User: What chemical problem does this site on an AraC family regulatory protein from Enterobacteriaceae pose? The target sequence is MFRPLMVRLCAGTDNGHGETGPENPFLTFALVSAFCEQDIFFPFLKTCLKQSMADQVATVINRNVSENWTIHRVASELYVSVSLLKKKLKEENTSYTRILLECRMKKASELIVMQEGAVKKVAYQCGYSSVPYFISQFRKYYGYTPSRCRPDGNLF
The starting design, a 67-residue minibinder, is PSKEEKFEEIMSVKAEMNRIVEESGGEPSEESRSKFRYNLNKLMALLEKLSEEEMEEYFEMQRARAQ

Structure prediction before any mutation:
């Protein structure tokens, strides 16, 4: 008698407000609960269903911002296709490139405030192989260069 | 992949998800949450590949094993 549950999950929700199939949070919750049968995993499931795709991508990148995080690597870490990842990010009014930039720029700002020394070191720690490119991207993102972020040692 | 291979992979993912929850207790770490997310996405992808007939067979098999 659980076949009708799968049909309902795949058929979508009333009014079409939710997305059809496994992407519907409530139907996904019901499906996973039927398979796993343990109430104690409820907090895990609620957390997962509340995460946007952008949040999931950022979480992966933030494990080590300096890594060469291609969209294919991140999609693999999330066990989703690149096409689904792109579709979801577009629906969330963002892009992989924007999220990667945001993660790297946030890390860069933190490192610059906390570090005495070379902008070059910060660039590499944020995954940039070109210091001039890093400075250009930082300035585009923040409106000022890294050397203007903190009191001068070498960086002012 | 055969039906049996699909069922085995689904059971493996389900077991891993249960293990993550049991090991974490009431306060999951960020690492445990990430592993759970990976397996949840994998489980959903595997289930989407089952036909209605295969899905019914999987549930009947699980019912027979549980009780």
């Amino acid at each position: 008698m659980f076949r009708p549950l799968m049909v309902r999950l795949c058929a979508g929700t009333d009014n079409g407000h939710g997305e059809t199939g496994p992407e519907n949070p409530f139907l996904t919750f019901a499906l996973v609960s039927a398979f796993c049968e343990q109430d104690i995993f409820f907090p895990f499931l609620k957390t997962c269903l509340k995460q946007s795709m952008a949040d999931q991508v950022a979480t992966v990148i933030n494990r080590n911002v300096s890594e060469n995080w291609t969209i294919h690597r991140v999609a693999s870490e999330l066990y989703v296709s690149v096409s689904l990842l792109k579709k979801k990010l577009k629906e969330e009014n963002t892009s992989y490139t924007r999220i990667l930039l945001e993660c790297r720029m946030k890390k860069a700002s933190e490192l610059i405030v906390m570090q005495e020394g070379a902008v070059k070191k910060v660039a590499y720690q944020c995954g940039y192989s070109s210091v001039p490119y890093f400075i250009s991207q930082f300035r585009k993102y923040y409106g000022y260069t890294p050397s203007r972020c903190r009191p001068d040692g070498n960086l002012f | 992949p055969s039906k049996e291979e699909k069922f085995e992979e689904i059971m493996s993912v389900k077991a891993e998800m249960n293990r993550i929850v049991e090991e974490s207790g009431g306060e999951p770490s960020e690492e445990s949450r990430s592993k759970f997310r990976y397996n949840l996405n994998k489980l959903m992808a595997l289930l989407e590949k089952l036909s209605e007939e295969e899905m019914e067979e999987y549930f009947e098999m699980q019912r027979a094993r549980a009780q």

Expert: The site mixes oily and aromatic side chains with polar and charged ones. A binder has to cover the first kind without burying the second unpartnered. All structures and outcomes here come from modeled complexes, not measurements.

User: What happens with K14->L in the binder's first helix and Y38->K in its second?

Expert: This variant comes out behind in the prediction. Binder K14 hydrogen-bonds to the backbone of target F35, and binder Y38 lies against target E77 and Y79. The variant cannot be placed reliably, and neither mutation can be singled out from this pair.

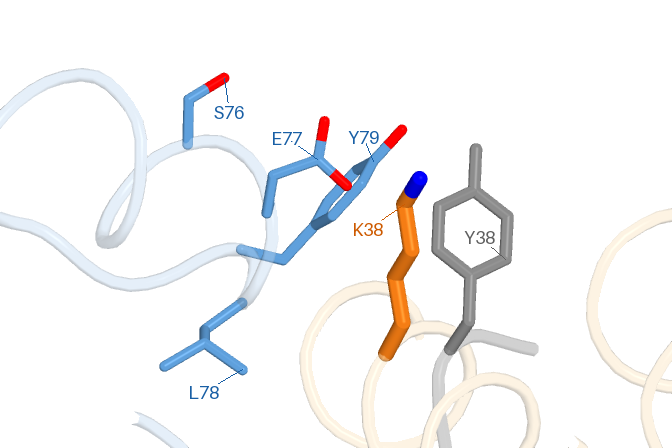
Y38->K near target E77 and Y79, with the old side chain gray, the new one orange and target residues blue. In every panel, a dashed line is a polar contact in that particular model; a bond that most other predictions lack is treated as absent in the text.

User: And Y38->K alone?

Expert: It is predicted to destabilize the complex, again without a dependable placement. Lysine could in principle pair with target E77, but the ring against target Y79 may matter more. The starting design remains the parent sequence.

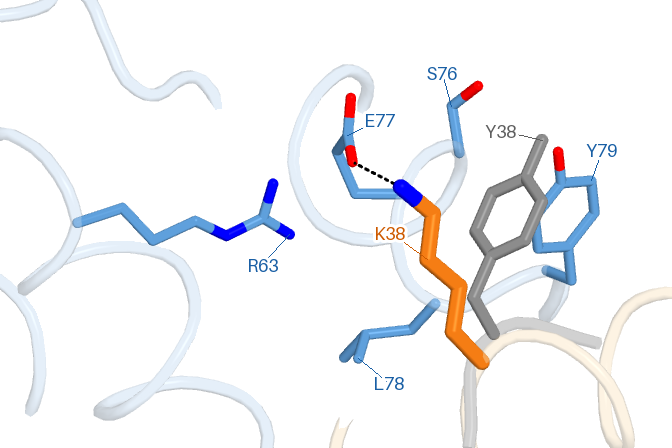
Y38->K with target R63, E77 and Y79.

User: What about S34->V in the second helix?

Expert: The variant comes out ahead in the prediction and becomes the parent sequence. Serine only grazes target T59 and R63, whereas valine rests against both as the binder repositions. Its methyl groups probably suit threonine's methyl and arginine's hydrocarbon stem.

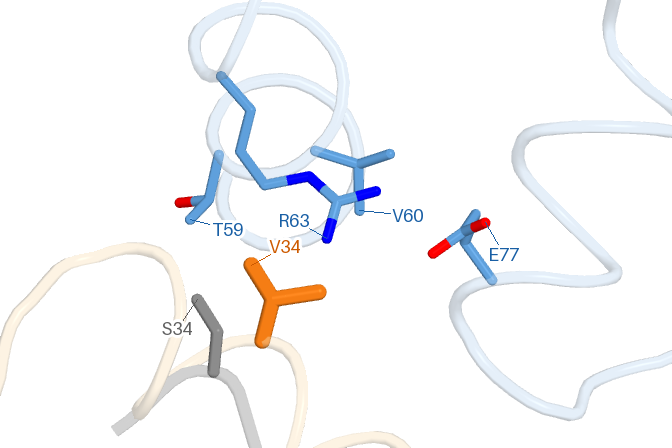
S34->V beside target T59, V60 and R63.

User: How do R37->F and M44->N, both in that helix, fare together?

Expert: They are predicted to stabilize the complex, and both are carried forward. Arginine's hydrogen bonds to target Q56 and the C48 backbone give way to a ring touching target M53, Q56 and V80. Binder N44 keeps methionine's contact with target L27 and adds a hydrogen bond to target N24. The binder also moves, and the credit cannot be divided.

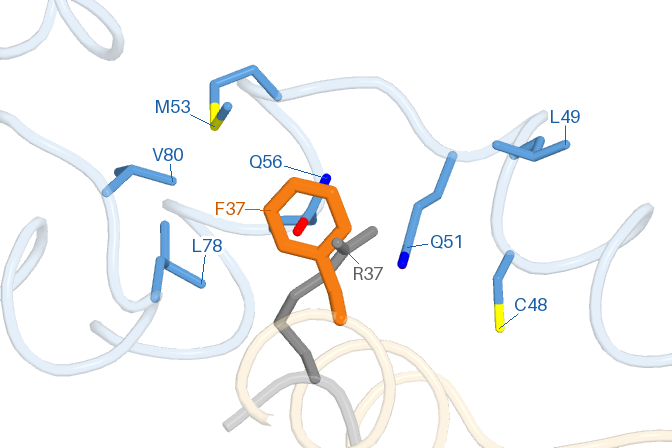
R37->F among target C48, M53, Q56 and V80.

User: What does K14->M do?

Expert: It comes out ahead in the prediction and joins the parent sequence. By now the lysine only brushes target A30 and S33 through F35. Methionine reaches target L31, plausibly because an uncharged, flexible chain suits this oily patch. The binder settles differently too, bringing its V34 against target V60.

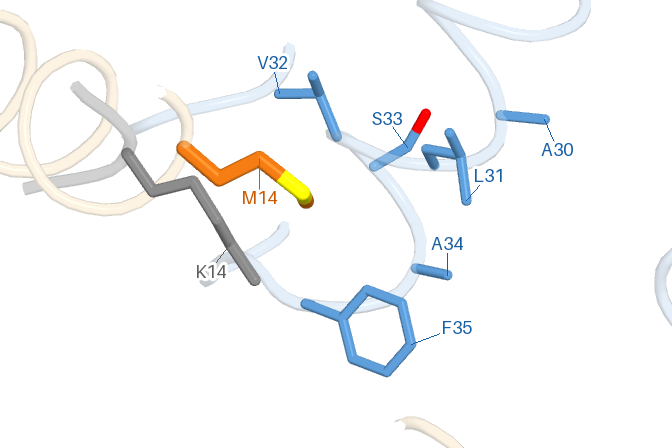
K14->M near target A30, L31 and F35.

User: And E56->Q in the third helix?

Expert: The prediction is essentially unchanged, so the parent sequence keeps glutamate. Although binder E56 forms a salt bridge with target R3 in the starting design, neither side chain holds a lasting contact in the present arrangement.

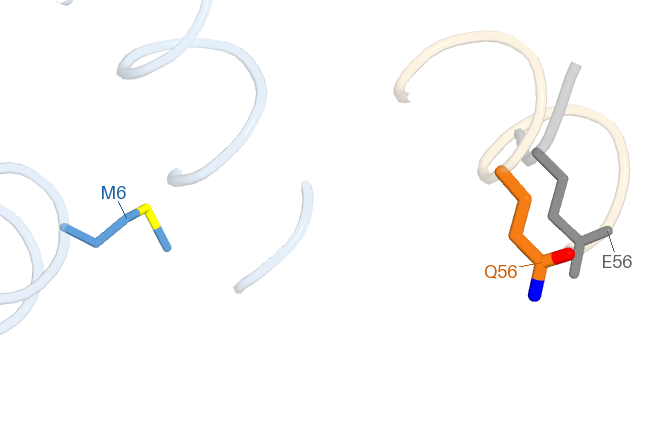
E56->Q with target M6.

User: What about F37->Q?

Expert: That is predicted to destabilize the complex greatly. In the parent sequence, the ring now spans target C48, Q51, Q56, T59 and L78. Glutamine keeps only C48 and Q56, suggesting that a slimmer, polar side chain leaves this space poorly filled.

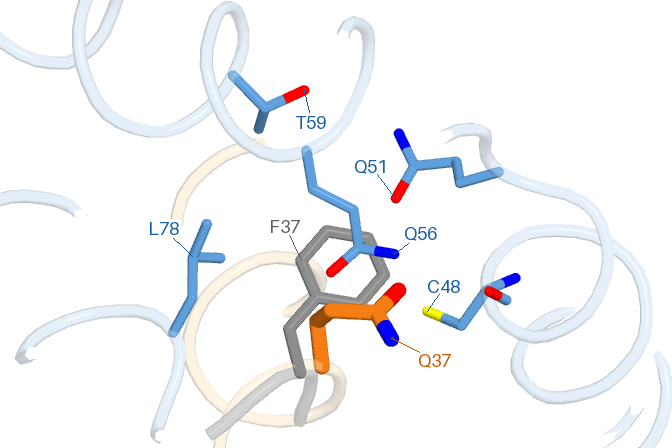
F37->Q among target C48, Q51, Q56, T59 and L78.

User: How does K42->M in the second helix fare?

Expert: It comes out far behind in the prediction. Binder K42 lies against target Y79, while the methionine variant has no trustworthy placement. Methionine has similar reach, so the missing positive charge, which can attract an aromatic face, is a possible cause.

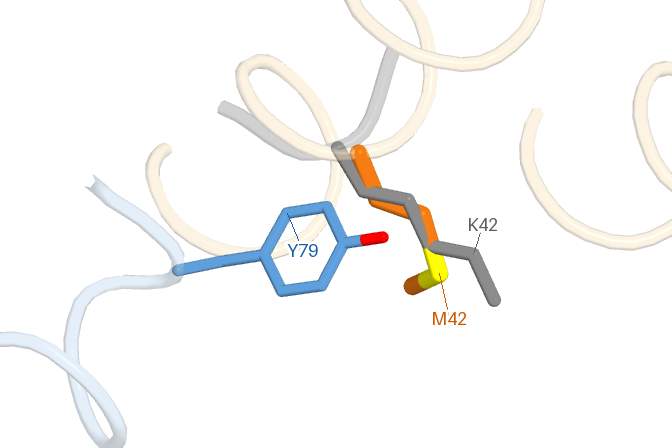
K42->M beside target Y79.

User: And K42->I?

Expert: A large destabilization is predicted, and the binder's position is again uncertain. Isoleucine is shorter, branched and uncharged, so hydrophobicity alone seems unable to replace lysine against target Y79.

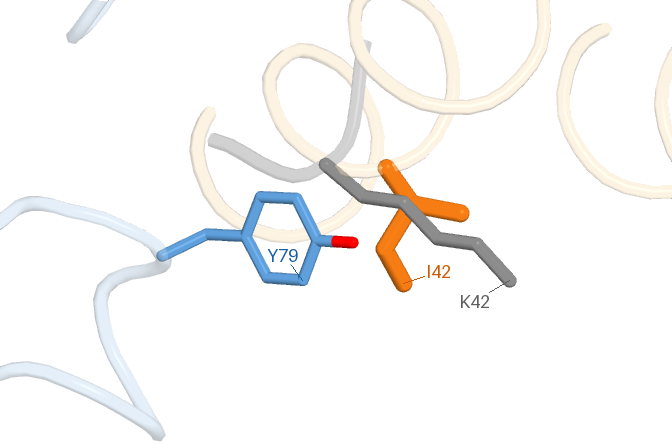
K42->I next to target Y79.

User: What about P28->Q, in the loop between the first two helices?

Expert: This mutation is predicted to stabilize the complex and enters the parent sequence. Proline touches only target F44. Glutamine retains that contact and reaches target T47 with a hydrogen bond, which probably helps anchor the loop. Binder M14 also gains contact with target F35.

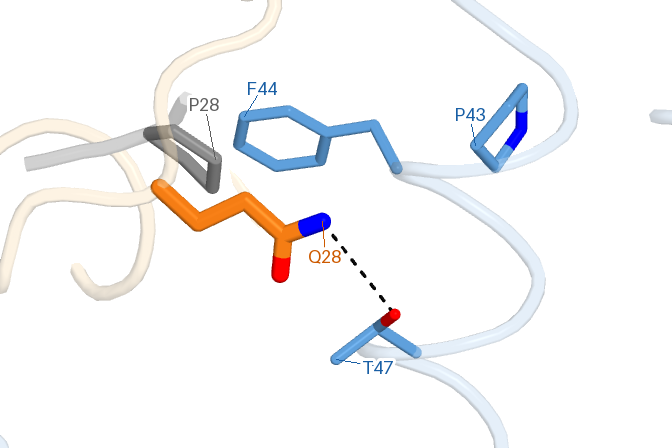
P28->Q near target F44 and T47.

User: What follows from L43->G in the second helix?

Expert: The variant comes out behind in the prediction. Leucine covers target L27 and L31, while glycine scarcely reaches L31. The hydrogen bond from binder N44 to target N24 also disappears. Glycine likely leaves a gap and may loosen the helix.

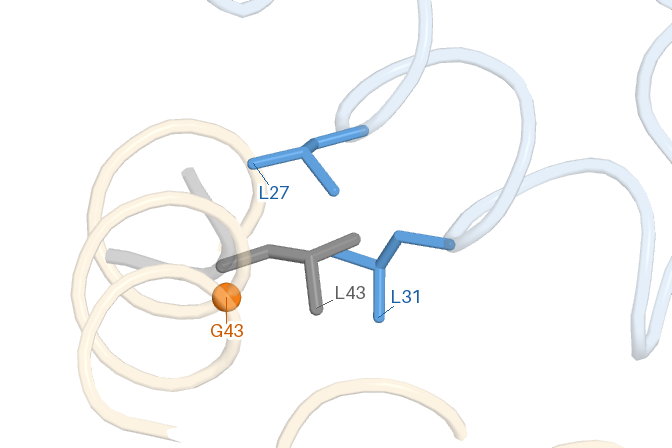
L43->G beside target L27 and L31.

User: And Y38->M?

Expert: The prediction puts it far behind. Tyrosine sits against target Y79, and with methionine no reliable arrangement emerges. Since lysine also falls behind here, a flexible chain seems a poor substitute for the flat ring, whether charged or not.

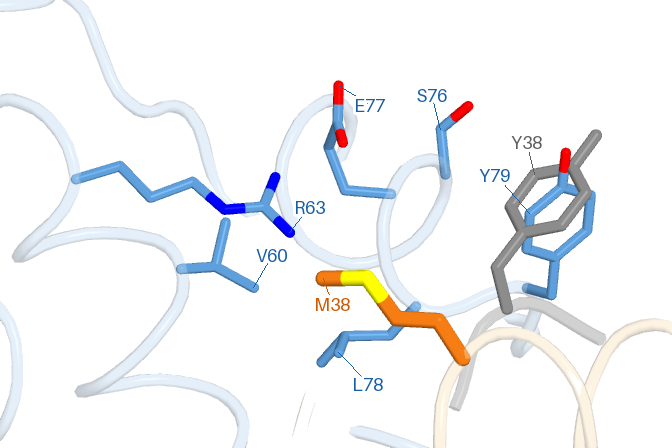
Y38->M with target E77, L78 and Y79.

User: What does F37->N do?

Expert: It is predicted to destabilize the complex. Asparagine hydrogen-bonds to target Q51 and still touches Q56, but lacks the ring's contacts with C48, T59 and L78. The binder moves, and its M14 and M17 leave target L31. The new bond apparently cannot repay the lost coverage.

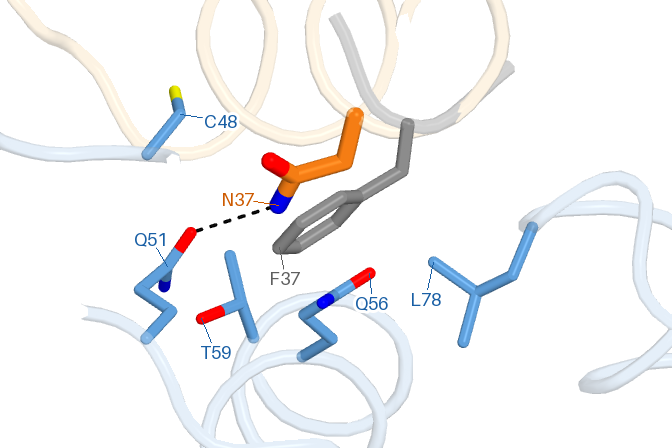
F37->N among target C48, Q51, Q56 and L78.

User: How about Q28->I?

Expert: This variant comes out behind in the prediction. Isoleucine keeps target F44 but loses T47, and the repositioned binder gives up contacts with target I40 and L31. Like proline, isoleucine has no polar tip, which supports a role for glutamine's hydrogen bond.

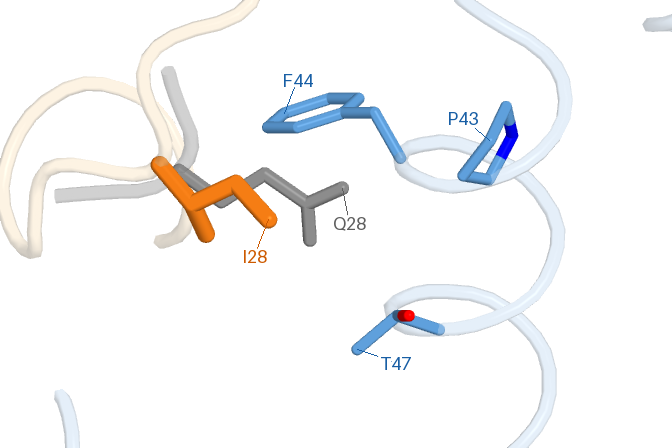
Q28->I near target F44 and T47.

User: What about reversing a charge with K42->E?

Expert: The predicted destabilization is large, with no credible placement to inspect. A carboxylate would suit the electron-rich face of target Y79 poorly, though that explanation is an inference.

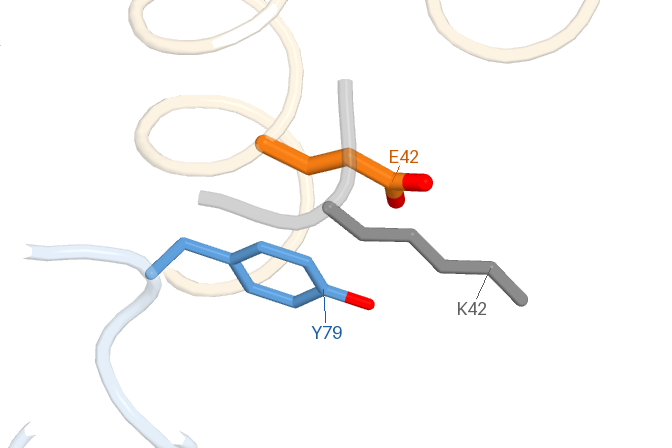
K42->E beside target Y79.

User: And K42->D?

Expert: It too comes out far behind in the prediction and cannot be positioned reliably. Aspartate offers target Y79 neither lysine's length nor its positive charge. Every replacement tried here removes that charge, although the contacts cannot establish it as the cause.

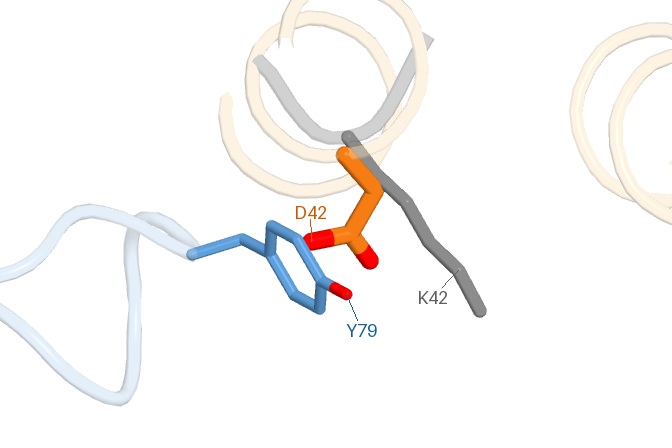
K42->D near target Y79, with the variant laid onto the parent sequence's pose.

User: How does F37->I fare?

Expert: It is predicted to destabilize the complex, so phenylalanine stays. Isoleucine touches target C48 and Q56 but misses Q51, T59 and L78, and binder N41 loses target Y79. With glutamine and asparagine also behind, the ring's breadth seems to matter beyond simple oiliness.

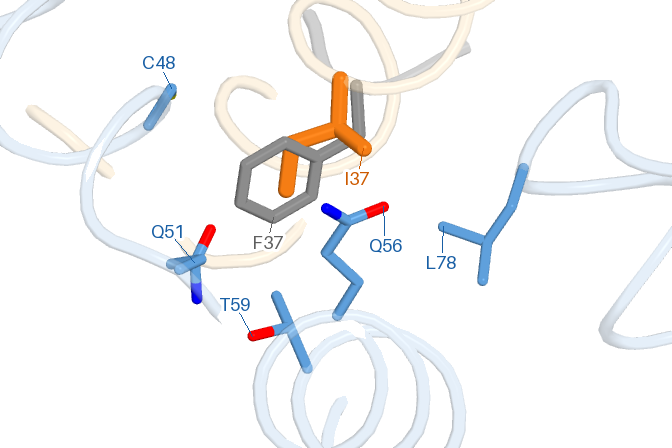
F37->I among target C48, Q56, T59 and L78.

User: Which design is best overall?

Expert: The one carrying K14->M, P28->Q, S34->V, R37->F and M44->N comes out far ahead of the start in the prediction, with a confidently modeled interface. Its sequence is PSKEEKFEEIMSVMAEMNRIVEESGGEQSEESRVKFFYNLNKLNALLEKLSEEEMEEYFEMQRARAQ

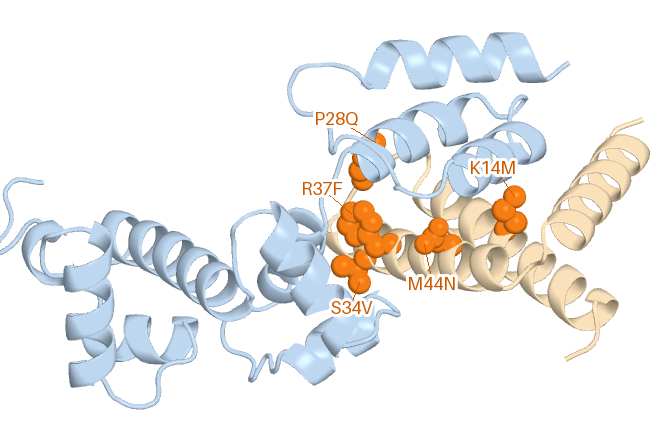
The final complex, with the target pale blue, the binder pale orange and side chains that differ from the start as orange spheres.

User: What does this target want from a binder?

Expert: The predictions favor an interface centered on the binder's second helix. It needs a broad aromatic at 37 between target C48, Q56 and L78, tyrosine at 38 and lysine at 42 against target Y79, and a compact hydrophobic residue at 34 by target T59 and V60. Binder M14 and L43 supply nonpolar cover for target L31, while V21 and F36, never varied, meet target F41 and F44.

Polar residues appear useful where they have partners: binder Q28 with target T47, binder N41 with target Q56 and the L78 backbone, and binder N44 with target N24, though the last two are not tested individually.

The predictions argue against smaller side chains at binder position 37, flexible chains at 38, neutral or acidic residues at 42, glycine at 43 and a purely nonpolar residue at 28.